Nanobody mutations against a Bradyrhizobium DUF1508 domain-containing protein

This site on the DUF1508 domain-containing protein from Bradyrhizobium mixes aromatic and aliphatic side chains with charged ones, across helix, strand and loop. A binder has to cover the greasy parts without stranding polar groups away from water. Every structure and binding effect here is computed rather than measured.

Target sequence: MLLHNPLLHQFPTFEIILRPKGRRWRWRVCSTNGTIVMQGSRSTRNAARYDAHSALFLLLLSTTSSGWPRR

Starting nanobody: QVQLQESGGGLVQAGGSLRLSCAASGTSSSIEIGGWYRQAPGKEREFVATIFGGVNTRYADSVKGRFTISRDNAKNTVYLQMNSLKPEDTAVYYCAVALFGDGVTIRVYVYWGQGTQVTVSS

Co-folded model of the target and the binder:
Amino acid sequence: MLLHNPLLHQFPTFEIILRPKGRRWRWRVCSTNGTIVMQGSRSTRNAARYDAHSALFLLLLSTTSSGWPRR
Amino acid sequence: QVQLQESGGGLVQAGGSLRLSCAASGTSSSIEIGGWYRQAPGKEREFVATIFGGVNTRYADSVKGRFTISRDNAKNTVYLQMNSLKPEDTAVYYCAVALFGDGVTIRVYVYWGQGTQVTVSS
Repeated sequence: MLLHNPLLHQFPTFEIILRPKGRRWRWRVCSTNGTIVMQGSRSTRNAARYDAHSALFLLLLSTTSSGWPRR
Repeated sequence: QVQLQESGGGLVQAGGSLRLSCAASGTSSSIEIGGWYRQAPGKEREFVATIFGGVNTRYADSVKGRFTISRDNAKNTVYLQMNSLKPEDTAVYYCAVALFGDGVTIRVYVYWGQGTQVTVSS
């Protein structure tokens, strides 16, 4: 029985996009089809990156059932 | 290419402890998000614990106070310390890690382990 499958262990799941918008940095977490799943803005790039990573970690919390957890 | 090595599962009596490990190799990237999920026979896979950065942790309600997730940056490894184990903790445990690139658009790959069996006898 082949139990190893590299494709089962490596999938692009989401894209994180960081863009400056005026004096702020907009972050977006998008599905691979381009749908914005979560977004926000912060005053620095590092803070926006942190928020985007936090959003992804919340999405990963939700991967175990249909009707995924809400805020 | 990135590989995950899970270890630390096994058979343990109720009240006992196990420490699961999930080591990432084949990459120079650090683990930004690590997590553990479990699946018992006939049930959907459920979230157990996750760690983001060095100190941001979340736990499923059923394991709070008993399980601790941690990360060792030098070994690129995520751990799950499981204490006060109960028969309902019996499941295959999967680690998941997210590795991040640099740039304006960052593709995130989630890597999953093969699973390690934890069996808690009463």

Numbering is sequential along each chain and follows no antibody scheme. Each trial mutates the binder and is compared with the incumbent, the best design so far. The first incumbent is the starting nanobody, which has no reliably predicted pose.

1. R58->S + Y111->F leaves the modelled interface about level. S58 in CDR2 lies against target F57, and F111 in CDR3 against target L8. These contacts bring no clear gain, and the starting design stays.

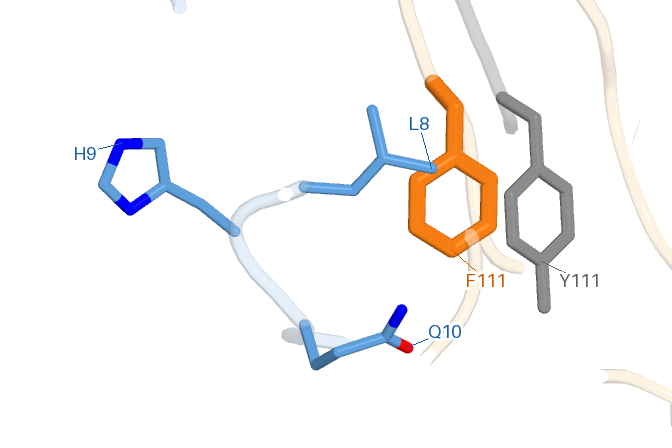
Y111->F beside target L8, H9 and Q10, with the old side chain gray, the new one orange and target residues blue, as in all close-ups. In every panel, a dashed line is a polar contact in that particular model; the description keeps to bonds found in a majority of the models.

2. With R58->K + I106->V + R107->W, the modelled interface deteriorates. CDR2 keeps its positive charge, while CDR3 loses a methylene and trades a cation for an indole. Neither design has a dependable pose, so contacts cannot explain the drop.

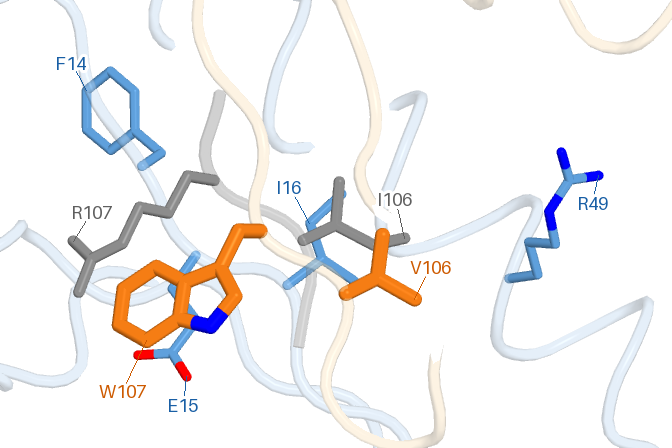
I106->V and R107->W near target F14, E15, I16 and R49.

3. R58->W + V104->N improves the modelled interface greatly, and a defined pose emerges. W58 rests on L61 of the target helix. In CDR3, N104 lies against target L18, pairs backbones with it, and hydrogen-bonds to target R19 and R45. An indole plausibly suits the greasy helix and an amide the arginines, though neither mutation is isolated. Both carry forward in the new incumbent.

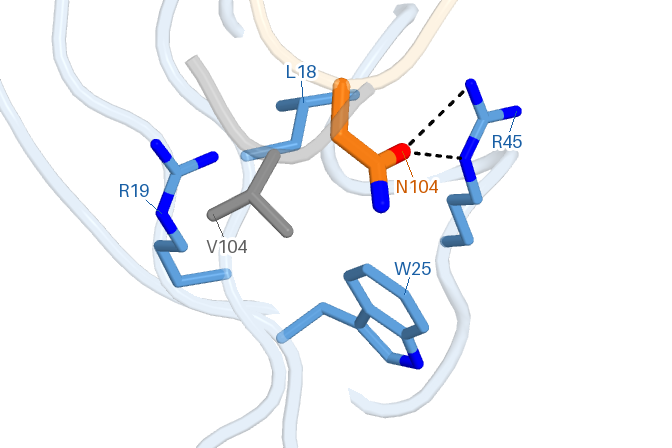
V104->N among target L18, R19, W25 and R45.

4. The modelled interface deteriorates sharply with G103->S + I106->T, and the pose becomes uncertain. In the incumbent, the G103 backbone hydrogen-bonds to target R45, while I106 pairs backbones with target I16 and contacts both I16 and R49. Serine may restrict the loop, and threonine brings a hydroxyl to a hydrophobic contact.

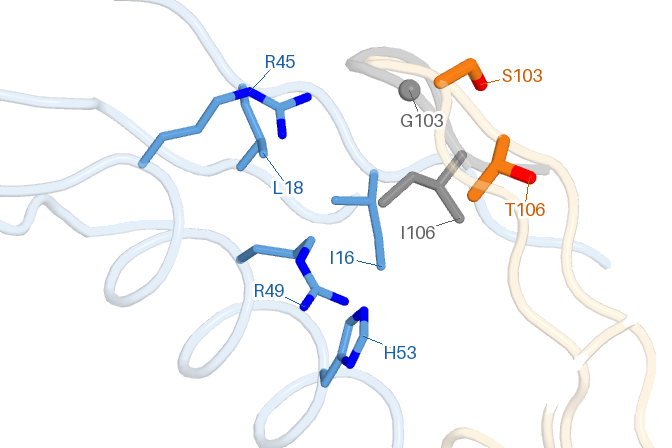
G103->S and I106->T near target I16, L18, R45 and R49.

5. N104->D + I106->T also makes the modelled interface deteriorate greatly, with no trustworthy pose. Both positions pair with the target strand, at L18 and I16 respectively. Aspartate could complement target R45, so the loss of hydrophobic bulk at 106 is a plausible but unproven cause.

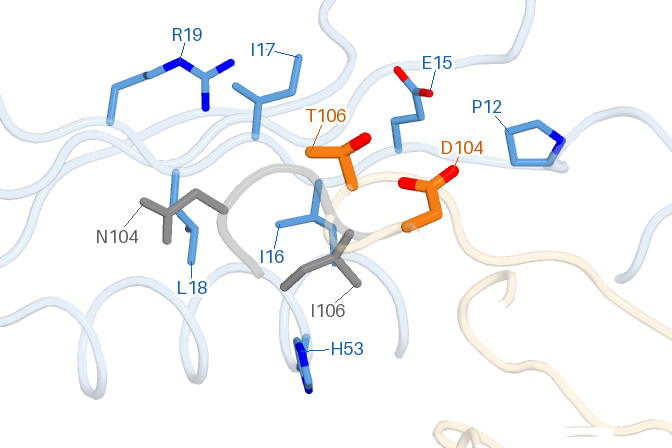
N104->D and I106->T, laid onto the earlier design's pose, along target E15 to R19.

6. Under T105->K + I106->H, the modelled interface deteriorates heavily and the binder cannot be placed reliably. T105 hydrogen-bonds to target R19 in the incumbent, and a lysine there may be repelled. Histidine also replaces the aliphatic contact with target I16 by a polar ring.

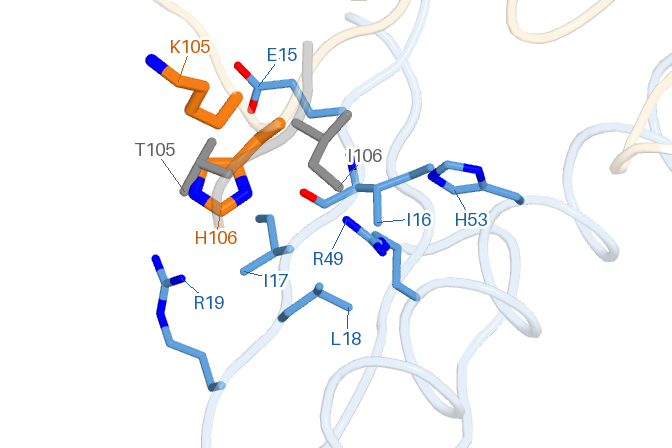
T105->K and I106->H, laid onto the earlier design's pose, near target I16, R19 and R49.

7. G34->A + F100->L + N104->D causes the modelled interface to deteriorate. A34 in CDR1 loses glycine's faint touch on target W68. In CDR3, L100 keeps target H53 but loses I16 and L56, perhaps for want of the ring's reach. D104 still pairs with target L18 and forms a salt bridge with R45, but loses the bond to R19. The pose shifts, adding contacts with target Y50, L60 and L61 while separating binder I106 from target R49.

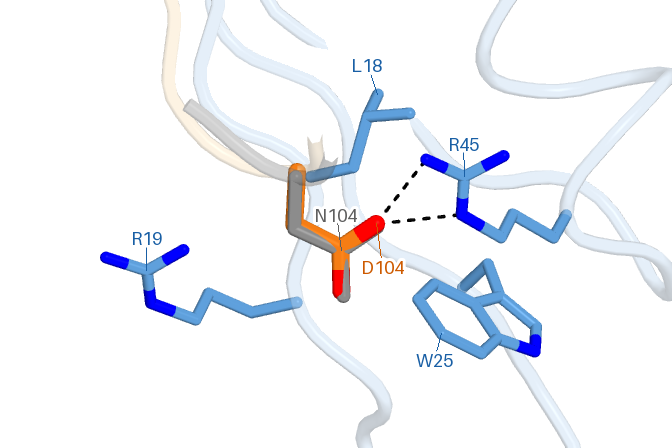
N104->D among target L18, R19, W25 and R45.

8. The modelled interface is essentially unchanged by G35->R + D102->E. Where glycine only grazes target W68, R35 in CDR1 lies along L60 and W68 and hydrogen-bonds to the L60 backbone. However, binder I33 loses target L60, and E102 in CDR3 lacks aspartate's slight contact with target R45. Gains and losses may cancel, and the incumbent stands.

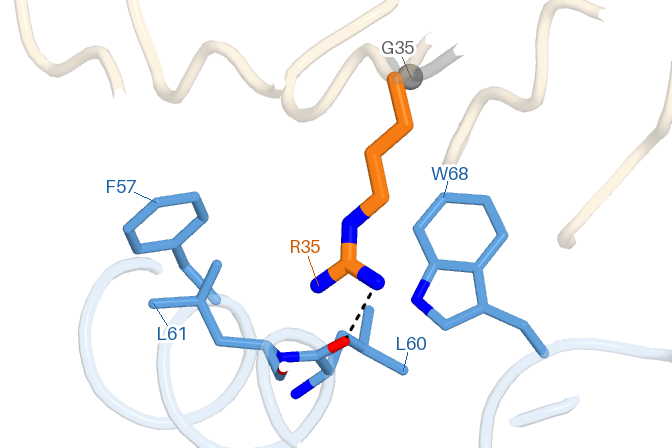
G35->R beside target F57, L60, L61 and W68.

9. G34->L + F100->I + Y109->M brings a large deterioration of the modelled interface. L34 finds no lasting partner, I100 holds target H53 and L56 but loses I16, and M109 gives up tyrosine's contacts with target F11 and P12. The shifted pose gains a hydrogen bond to the target L60 backbone but loses contacts with target R49 and T13. The two CDR3 rings may cover surface that these aliphatic replacements cannot.

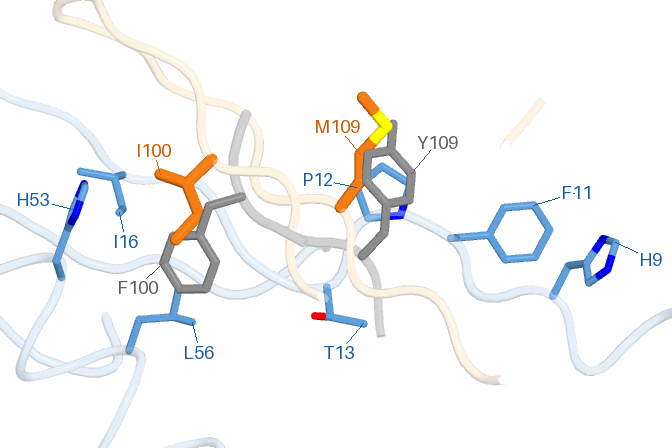
F100->I and Y109->M near target F11, P12, I16, H53 and L56.

10. With F52->L + G54->D + R107->Y, the modelled interface improves. In CDR2, L52 keeps target H53 and F57 while releasing Y50 and S54, and D54, like glycine, has no persistent partner. Y107 retains arginine's contacts with target P12 and E15 but loses the salt bridge to E15. These contacts do not explain the gain. All three mutations join the incumbent.

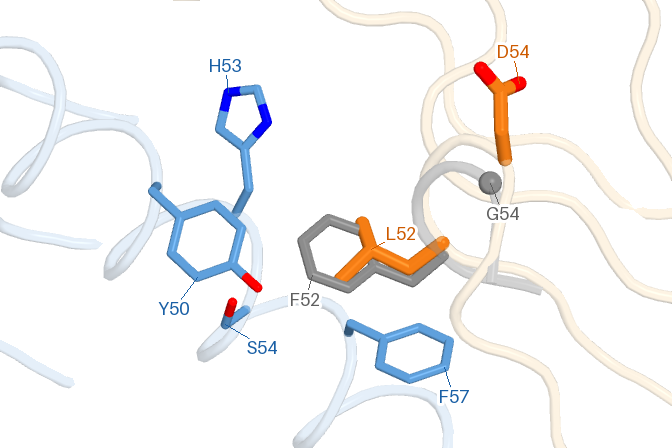
F52->L and G54->D near target Y50, H53, S54 and F57.

11. G34->I + Y107->H makes the modelled interface deteriorate markedly. H107 hydrogen-bonds to target E15 but loses P12, and I34 makes no stable contact. The pose shifts: binder Y37 gains a bond to the target L60 backbone, but E32 loses its bond to target H53, and I33 loses target L56 and W68. Bulk at 34 may be displacing its CDR1 neighbours.

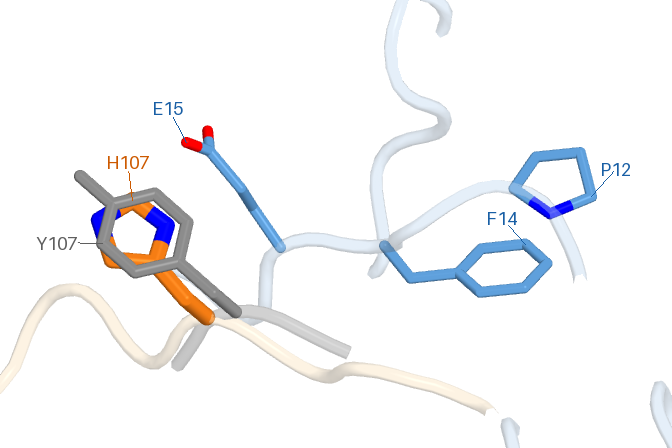
Y107->H beside target P12, F14 and E15.

12. A steep deterioration of the modelled interface follows T50->V + V108->L, leaving no credible pose. Binder T50 in CDR2 sits against target F57 and L61. V108 pairs backbones with target T13 and F14 and nestles among F14, I16 and L56. Leucine is longer and less inclined to form strands, so it may fit poorly, although the lost hydroxyl at 50 could also matter.

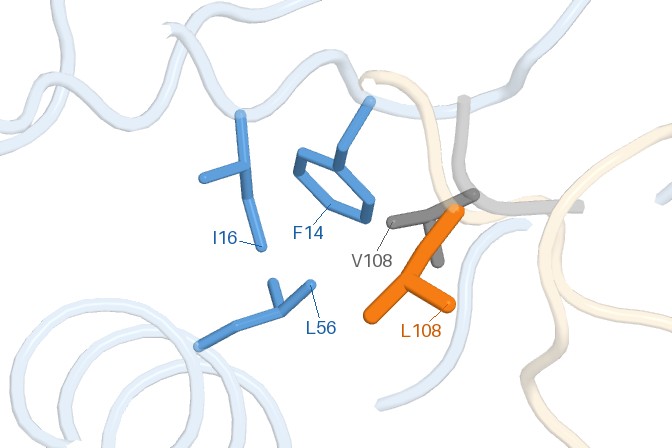
V108->L, laid onto the earlier design's pose, among target F14, I16 and L56.

13. For G34->Y + I106->V, the modelled interface deteriorates severely and the placement is unresolved. Tyrosine adds a large ring where glycine just brushes target W68, and valine shortens the side chain that meets target I16 and R49. Crowding, lost coverage or both could be responsible.

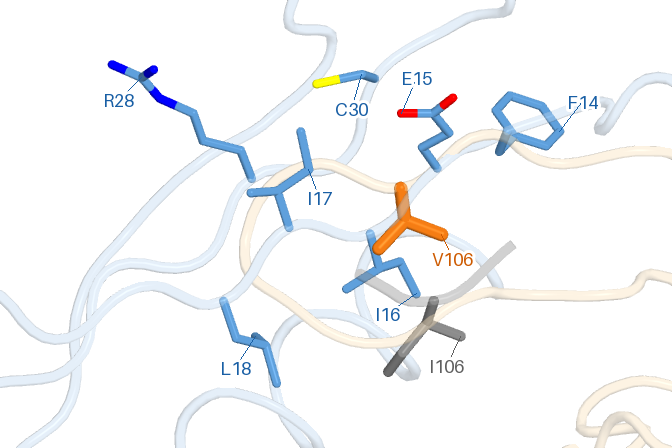
I106->V, laid onto the earlier design's pose, near target F14 to L18, R28 and C30.

14. N104->L + Y107->W deteriorates the modelled interface by a wide margin, with no dependable pose. A leucine side chain cannot hydrogen-bond to target R45, and tryptophan may be too broad for tyrosine's place on target P12 and E15.

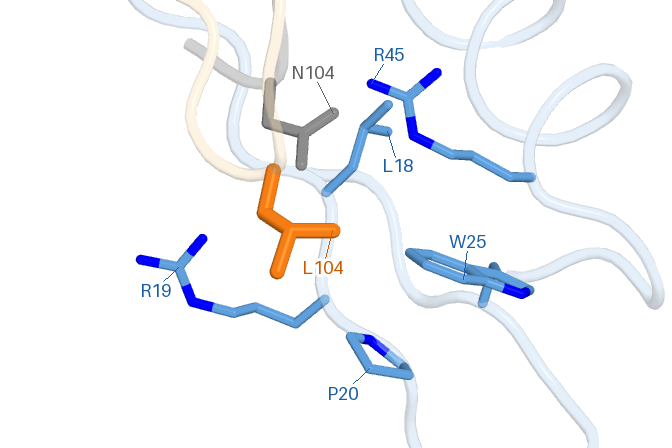
N104->L among target L18, R19, P20, W25 and R45.

15. The modelled interface deteriorates greatly on I33->R + Y109->N, and the pose is again uncertain. In the incumbent, I33 sits among target L56, F57, L60 and W68, a likely costly place for a charge. Asparagine also removes the ring that covers target F11 and P12.

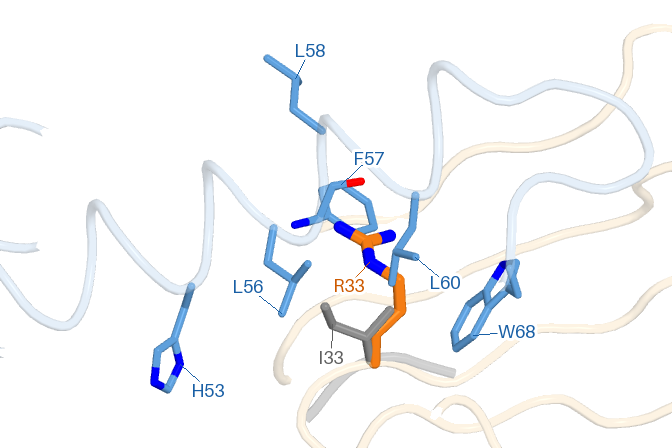
I33->R, laid onto the earlier design's pose, near target L56, F57, L60 and W68.

16. I33->P + Y109->W gives another large deterioration of the modelled interface. W109 preserves the contacts with target F11 and P12, but P33 leaves the hydrophobic cluster except for a glancing touch on target F57. The pose shifts, breaking the hydrogen bonds from binder E32 and Y37 to target H53 and W68. The losses point toward proline without isolating it.

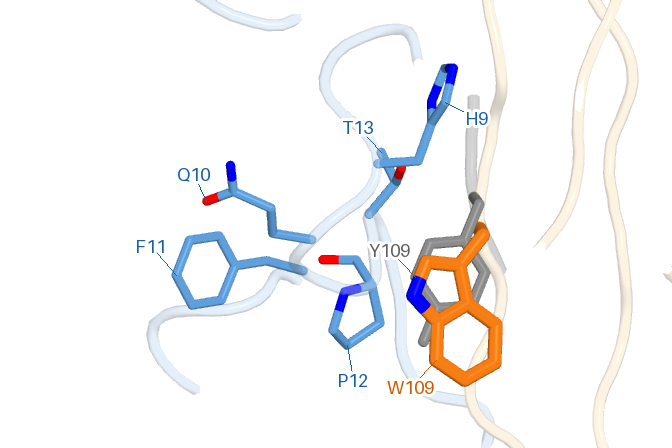
Y109->W beside target H9 to T13.

17. With N104->G + I106->N, the modelled interface deteriorates drastically and no reliable pose remains. Glycine removes the amide near target R45, and asparagine puts a polar group against target I16. Together they may loosen the pairing of CDR3 with the target strand.

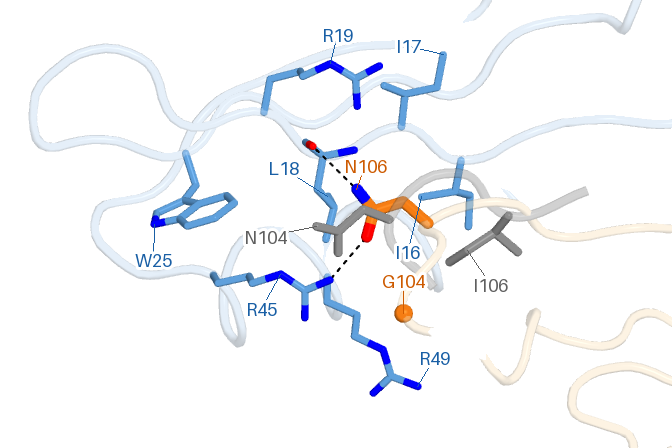
N104->G and I106->N near target I16, L18, R19, R45 and R49.

The best design overall comes from trial 10 and carries F52->L + G54->D + R58->W + V104->N + R107->Y. Its modelled interface is greatly improved over the start, though predicted with only moderate confidence.

Final nanobody: QVQLQESGGGLVQAGGSLRLSCAASGTSSSIEIGGWYRQAPGKEREFVATILGDVNTWYADSVKGRFTISRDNAKNTVYLQMNSLKPEDTAVYYCAVALFGDGNTIYVYVYWGQGTQVTVSS

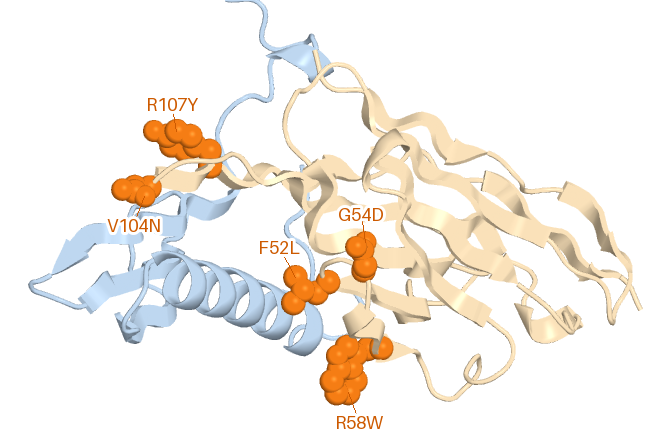
The whole final complex, with the target pale blue, the binder pale orange and side chains that differ from the start as orange spheres.

The predictions favor a CDR3 that runs along the target strand, with binder N104, I106 and V108 pairing backbones with target L18, I16 and T13/F14. They favor a small polar amide at 104, isoleucine at 106 and valine at 108, with G103 and T105 meeting target R45 and R19. Aromatic rings suit binder 100, between target strand and helix, and 107 and 109, near target P12. On the helix, binder I33, T50, L52 and W58 supply mostly hydrophobic cover around target F57, while binder E32 and Y37 hydrogen-bond to target H53 and W68.

Since mutations always come in combination, these preferences are inferences. The predictions argue against enlarging binder G34, placing a charge or proline at 33, removing the rings at 100 and 109, and shrinking 106 or making it polar. They also give no reason to prize a new salt bridge or hydrogen bond when hydrophobic contact is lost alongside it.